User: The target is the bacterial transcriptional coactivator p15 (PC4) C-terminal domain-containing protein.

Target sequence: MDFSELKKAVQKQVAINEPDFIKDNPDSLNIGYMELNPTQKIIFSLSTFKGKKYFSVRNWFQAESGDWAPTKKGVNLSFDKFAEFEDMVKLFAQAVQLDK

Starting minibinder: SEAELEASIASQVRRLAKESPAFQKFEKGLGDDNLYLYSYYVNEVIRRSLELAKAQGGSISEAEVRAELDKYMKEFGPRALQ

This is the structural model for those sequences.
């Protein structure tokens, strides 16, 4: 499935939760976010670059103008790494849950 | 057309980014493997320049594109590297 088709399918079938400052971009789709504080978020997104698909976890900040931009803090991983990423998140869940 | 205007602006932004000290510093701080972020910043300058061109009746000078690039990079470039 090319990215344009995937984007449409995700928009129809997944409960996306975008921040209100996100602008539409044919080469990306924001999935959701975590609020760190009023001026910093971690945005989870899908994107395409040179015909390949990526998922991203990335810090965004709000500048004095009120506009938001991404930072270098984050990762972009190809879709074939998602199963490994998901496995590591499950390990985090097990480890974090022990902190009681 | 809007597509032709956007393509002209995109060409100017890509060239001007190579000339801008602020953008050169930003690019150097990203390193070779962060093409996603580089592309995002280039595309935002293009988008803002296109919005300005539309507000001015469909044209924009190279000097105005350079000003948009420099303004954007001043506001966001340094903090993006933190």

Expert: However plausible, the structures and binding effects described here are computed, not measured.

User: Does p.Phe23Ile + p.Asn34Asp reduce the binder's affinity for the target?

Expert: Yes, predicted affinity decreases. In a binder loop, Asn34 only grazes target Arg58 and Lys72, whereas Asp34 forms a salt bridge with Arg58. Binder position 23 has no steady target contact either way. The contacts don't explain the loss, and neither mutation is kept.

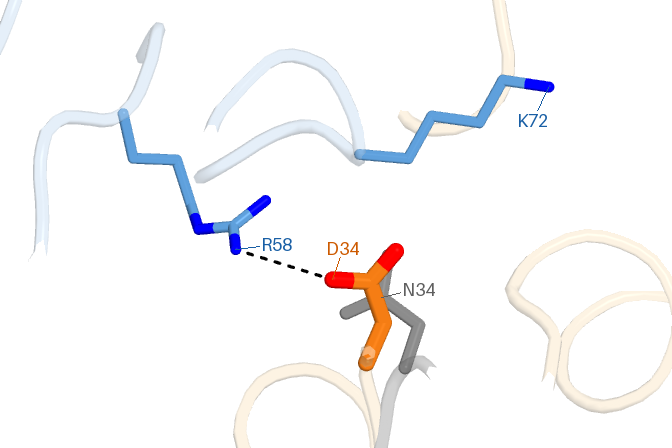
Binder p.Asn34Asp near target Arg58 and Lys72, with the old side chain gray, the new one orange and target residues blue. Here and below, any dashes link polar atoms that lie close in one sampled model; the discussion ignores those that don't recur across predictions.

User: If we make p.Tyr41Val + p.Tyr72Leu, do we lose affinity?

Expert: Yes, computed affinity falls sharply, and no reliable binding pose emerges. In the parent, Tyr41 rests against target Pro70 and hydrogen-bonds to its backbone, while binder Tyr72 merely brushes target Ala69. Valine's side chain cannot make that bond, though either mutation could be responsible.

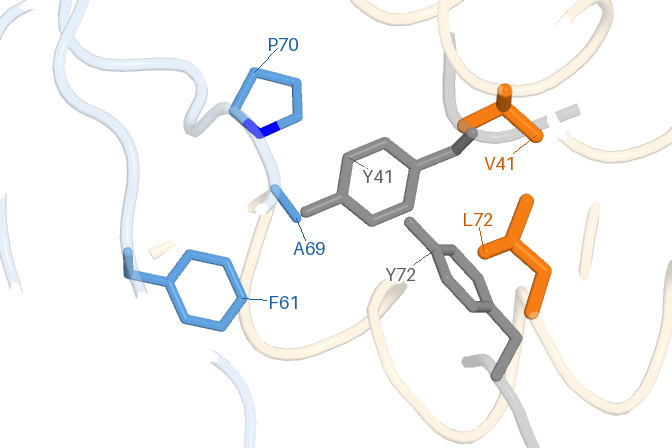
Binder p.Tyr41Val + p.Tyr72Leu with target Phe61, Ala69 and Pro70.

User: Should p.Leu37Phe be considered a gain-of-binding variant?

Expert: No, it is predicted to lose binding. From binder helix 3, both side chains contact target Pro70, Thr71 and Lys72. Binder Asn43 gains a hydrogen bond to target Asn25, but binder Gln82 loses its backbone bond to target Lys73. The bulkier ring may shift the fit.

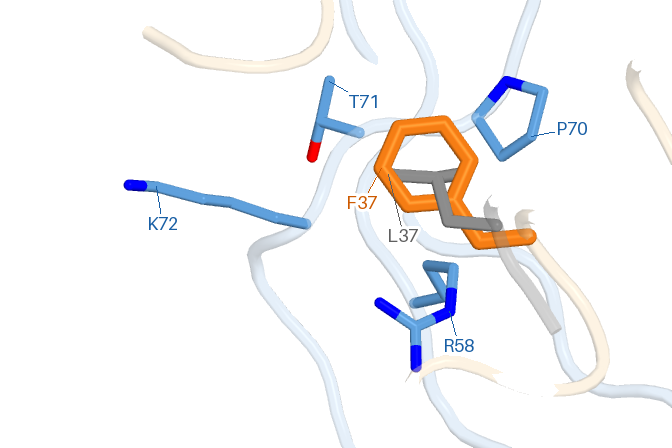
Binder p.Leu37Phe beside target Pro70, Thr71 and Lys72.

User: Is binding to the target enhanced by the p.Leu35Asp variant?

Expert: Yes, modelled binding is enhanced. Leu35, in binder helix 3, has no steady target contact. Asp35 lies against target Phe49 and forms a salt bridge with neighboring Lys50, and binder Tyr36 now reaches Phe49 too. Pairing opposite charges probably helps anchor the helix. This variant becomes the parent.

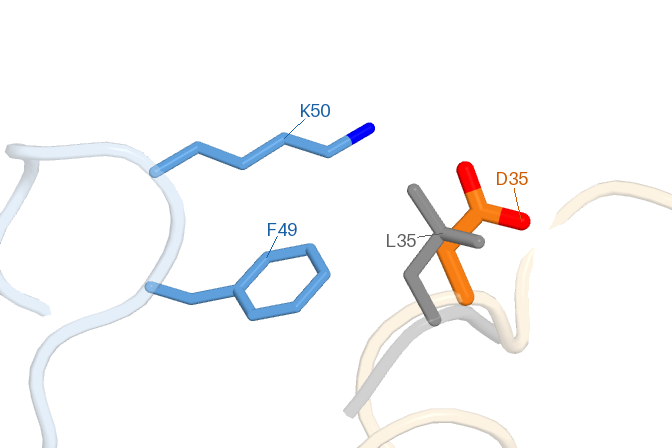
Binder p.Leu35Asp with target Phe49 and Lys50.

User: I'm worried p.Ala10Glu + p.Asn34Met might wreck binding. Should I be?

Expert: No, it is expected to enhance it. Where binder Asn34 only skims the target, the longer, nonpolar Met34 settles against target Lys72, which also gains a hydrogen bond from the backbone of binder Gly29. Position 10, in binder helix 1, makes no steady contact before or after, but the two effects can't be separated. Both mutations join p.Leu35Asp in the parent.

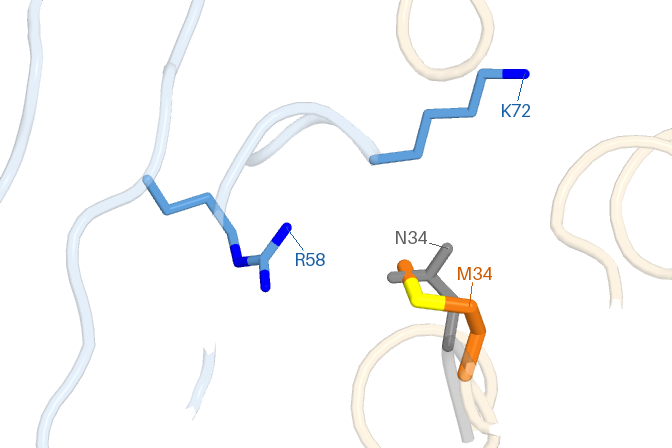
Binder p.Asn34Met near target Arg58 and Lys72.

User: Does p.Leu30Ile weaken the interaction between the binder and the target?

Expert: Yes, the predicted interaction weakens greatly. Leu30, in binder helix 2, lightly touches target Lys72, while Ile30 has no steady contact. The binder also loses the Gly29 bond, the Asp35 salt bridge and Tyr36's contact with target Phe49. Branching nearer the backbone may displace this stretch.

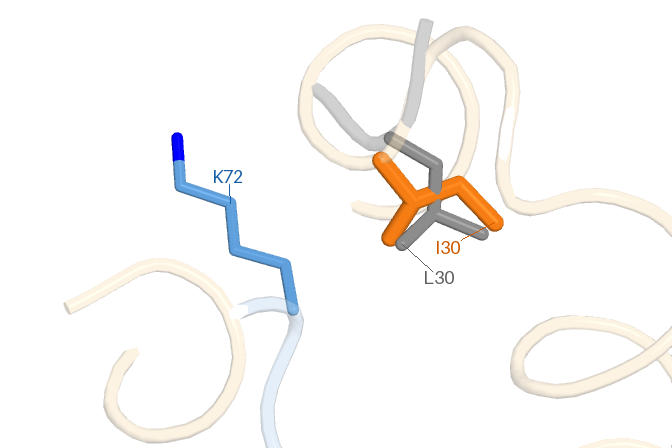
Binder p.Leu30Ile near target Lys72.

User: Does p.Glu51Asp + p.Phe76Ile reduce affinity?

Expert: Yes, computed affinity drops steeply. Binder Glu51 forms a salt bridge with target Lys23, which the shorter aspartate apparently can't reach. In binder helix 4, Phe76 covers target Phe61, Ala63, Asp67 and Ala69, while isoleucine keeps only Phe61 and Ala69. Other contacts rearrange, with the binder's Asp35 bridge among the losses, so no single cause is established.

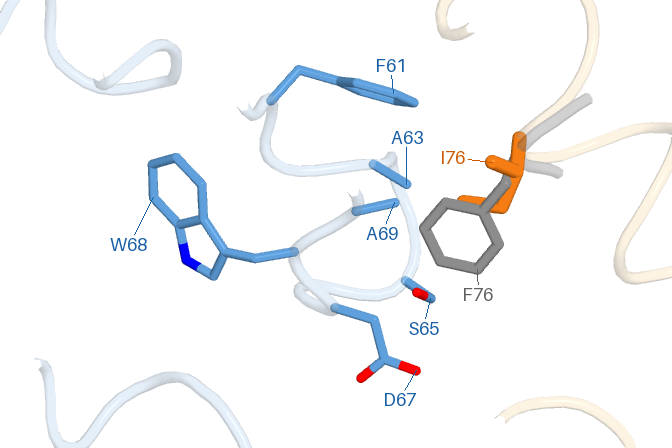
Binder p.Phe76Ile with target Phe61, Ala63, Asp67 and Ala69.

User: If we make p.Ser39Arg, do we lose affinity?

Expert: Yes, predicted affinity falls a long way. Both residues contact target Phe49 from binder helix 3. With arginine, however, binder Asp35 loses its salt bridge, and binder Tyr36 loses its Phe49 contact and its hydrogen bond to target Arg58. A long, positive side chain may crowd these neighbors.

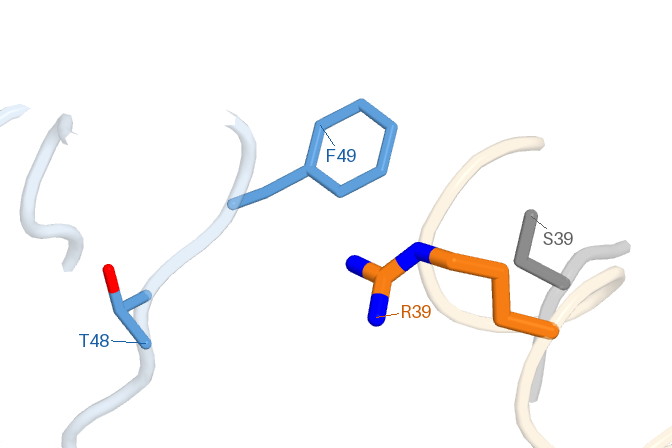
Binder p.Ser39Arg beside target Thr48 and Phe49.

User: Should p.Asp35Ile be considered a gain-of-binding variant?

Expert: No, the modelled loss of binding is large. Isoleucine still meets target Phe49 but has no charge to pair with Lys50. The binder's Gly29 bond disappears too, and its Tyr36 lets go of target Arg58. As with the original leucine, nonpolar bulk seems a poor substitute for negative charge.

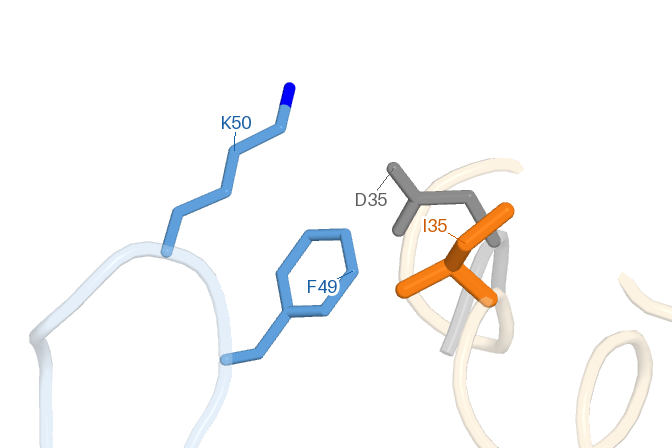
Binder p.Asp35Ile with target Phe49 and Lys50.

User: Is binding enhanced by p.Tyr36Arg + p.Tyr41Leu?

Expert: No, predicted binding is greatly diminished, and the binder can't be placed reliably. The parent's Tyr36 contacts target Phe49, Arg58 and Asn76, and its Tyr41 bonds to the backbone of target Pro70. Arginine might repel Arg58, and leucine lacks the hydroxyl, but each mutation's share is unknown.

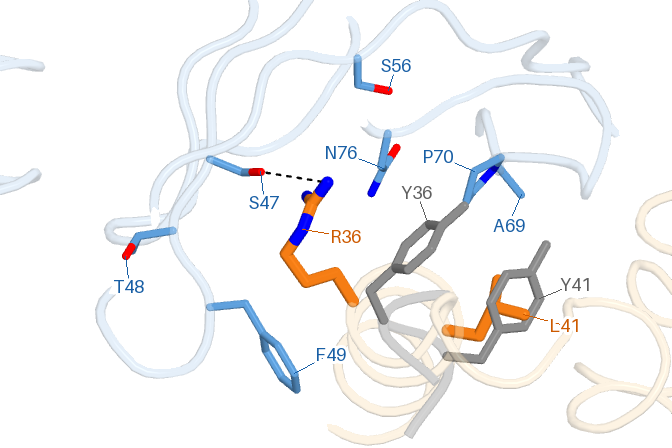
Binder p.Tyr36Arg + p.Tyr41Leu with target Phe49, Pro70 and Asn76.

User: I'm worried p.Tyr40Phe + p.Phe76Leu might wreck binding. Should I be?

Expert: Yes, binding is predicted to worsen markedly. Binder Phe40 keeps the tyrosine's contacts with target Trp60 and Pro70 and adds Ala69. Binder Leu76 holds target Phe61 and Ala63 but gives up Asp67 and Ala69. Binder Tyr36 and Ser39 also leave target Phe49. Reduced coverage at position 76 again looks plausible as a cause, but isn't isolated.

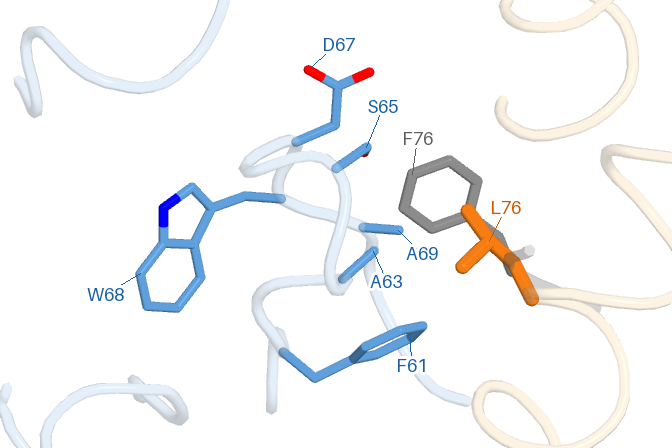
Binder p.Phe76Leu with target Phe61, Ala63, Asp67 and Ala69.

User: Does p.Leu37Lys weaken the interaction?

Expert: Yes, the computed interaction weakens severely, leaving no dependable pose. Binder Leu37 nestles against target Pro70 and Lys72. Lysine would bring a positive charge into that nonpolar contact, beside another positive residue, which is probably unfavorable.

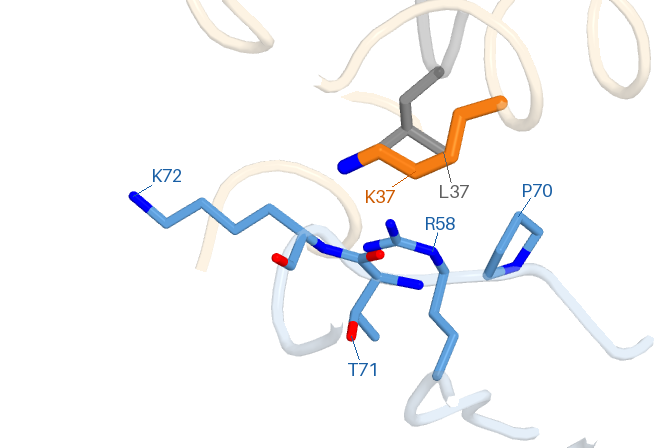
Binder p.Leu37Lys near target Arg58, Pro70 and Lys72.

User: Does p.Ala80Ile reduce the binder's affinity?

Expert: Yes, predicted affinity decreases sharply. Ala80, in binder helix 4, makes a backbone-to-backbone hydrogen bond with target Lys72, whereas Ile80 only grazes target Phe61, Pro70 and Lys72. Despite new contacts elsewhere, the binder also loses the Gly29 bond and Tyr36's hold on target Arg58. The added bulk likely keeps the backbones apart.

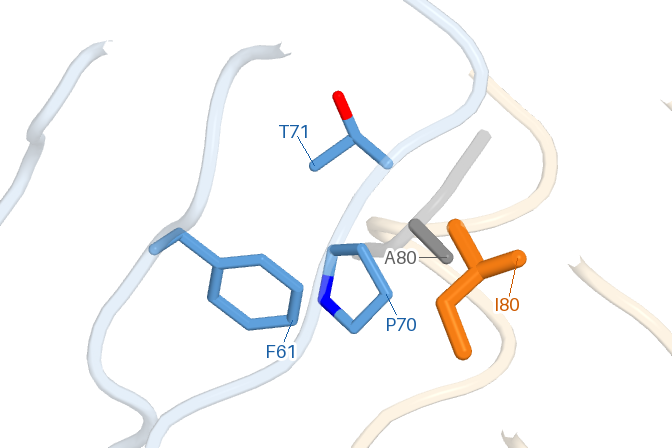
Binder p.Ala80Ile near target Phe61, Pro70 and Thr71.

User: If we make p.Asp35Asn + p.Glu51Gln, do we lose affinity?

Expert: Yes, modelled affinity falls heavily. Binder Asn35 still touches target Phe49, but the salt bridges to target Lys50 and Lys23 both vanish, and binder Arg48 now sits near the like-charged Lys23. These amides roughly preserve shape, which suggests that charge matters at one or both positions.

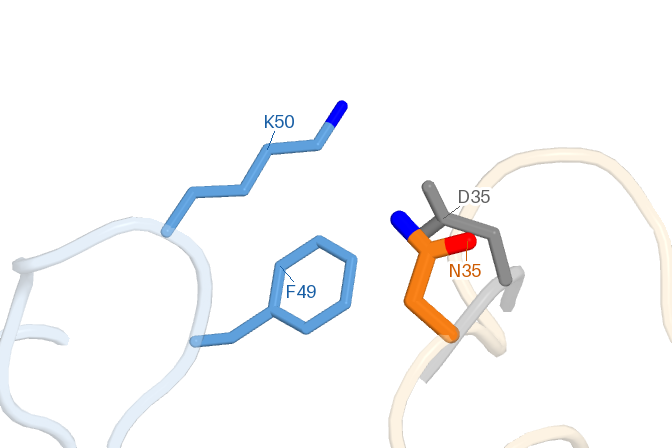
Binder p.Asp35Asn with target Phe49 and Lys50.

User: Should p.Tyr36Pro be considered a gain-of-binding variant?

Expert: No, it is expected to lose binding. Proline keeps contact with target Phe49 but not Arg58 or Asn76, and binder Ser39 slips off Phe49. Tyrosine's reach and hydrogen bonding probably suit this partly polar patch better.

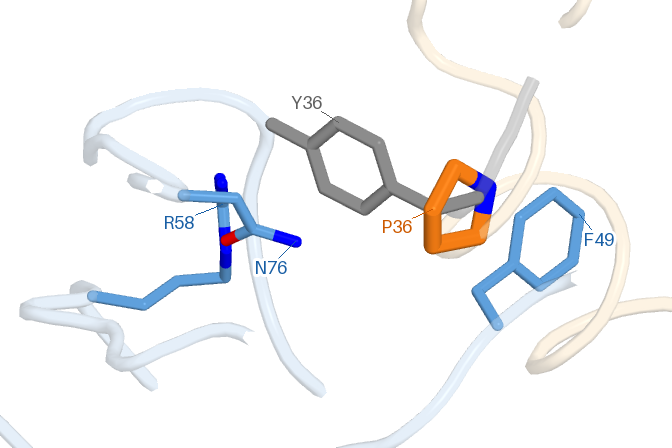
Binder p.Tyr36Pro with target Phe49, Arg58 and Asn76.

User: Is binding enhanced by p.Tyr41Trp?

Expert: No, predicted binding is much diminished, with no trustworthy pose. Tryptophan is aromatic but larger, and lacks the hydroxyl that binder Tyr41 offers the backbone of target Pro70. A need for tyrosine's size and hydrogen bond would also fit the valine and leucine variants.

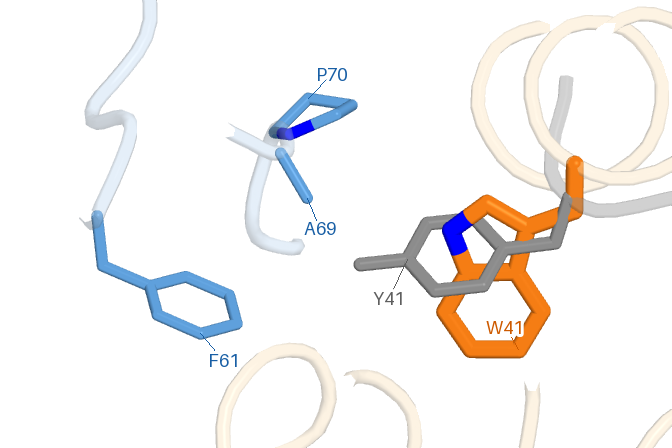
Binder p.Tyr41Trp near target Phe61, Ala69 and Pro70.

User: Which design comes out best?

Expert: The one carrying p.Ala10Glu + p.Asn34Met + p.Leu35Asp. It is predicted to bind far better than the start, with a confidently modelled interface.

Final sequence: SEAELEASIESQVRRLAKESPAFQKFEKGLGDDMDYLYSYYVNEVIRRSLELAKAQGGSISEAEVRAELDKYMKEFGPRALQ

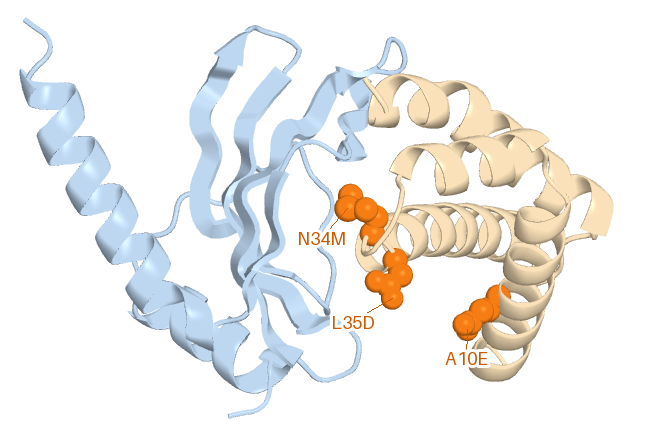
The final complex, with the target pale blue, the binder pale orange and the side chains from p.Ala10Glu + p.Asn34Met + p.Leu35Asp as orange spheres.

User: What does this target want from a binder?

Expert: The predictions favor an aromatic and nonpolar face on binder helix 3: Tyr36 across target Phe49, Arg58 and Asn76, and Leu37, Tyr40 and Tyr41 around target Pro70. On binder helix 4, they favor a small Ala80, allowing a backbone bond to target Lys72, and probably a broad Phe76 over target Phe61 and Ala69.

Around that face, they favor negative charge at binder position 35, opposite target Lys50. Binder Glu51 and Met34, facing target Lys23 and Lys72 respectively, also look useful, though the evidence comes from paired mutations.

They disfavor positive charge at binder positions 37 and 39, extra bulk at 37 and 80, and replacing either Tyr36 or Tyr41. Even swapping binder Leu30 for isoleucine, at the fringe of the interface, is predicted to be costly.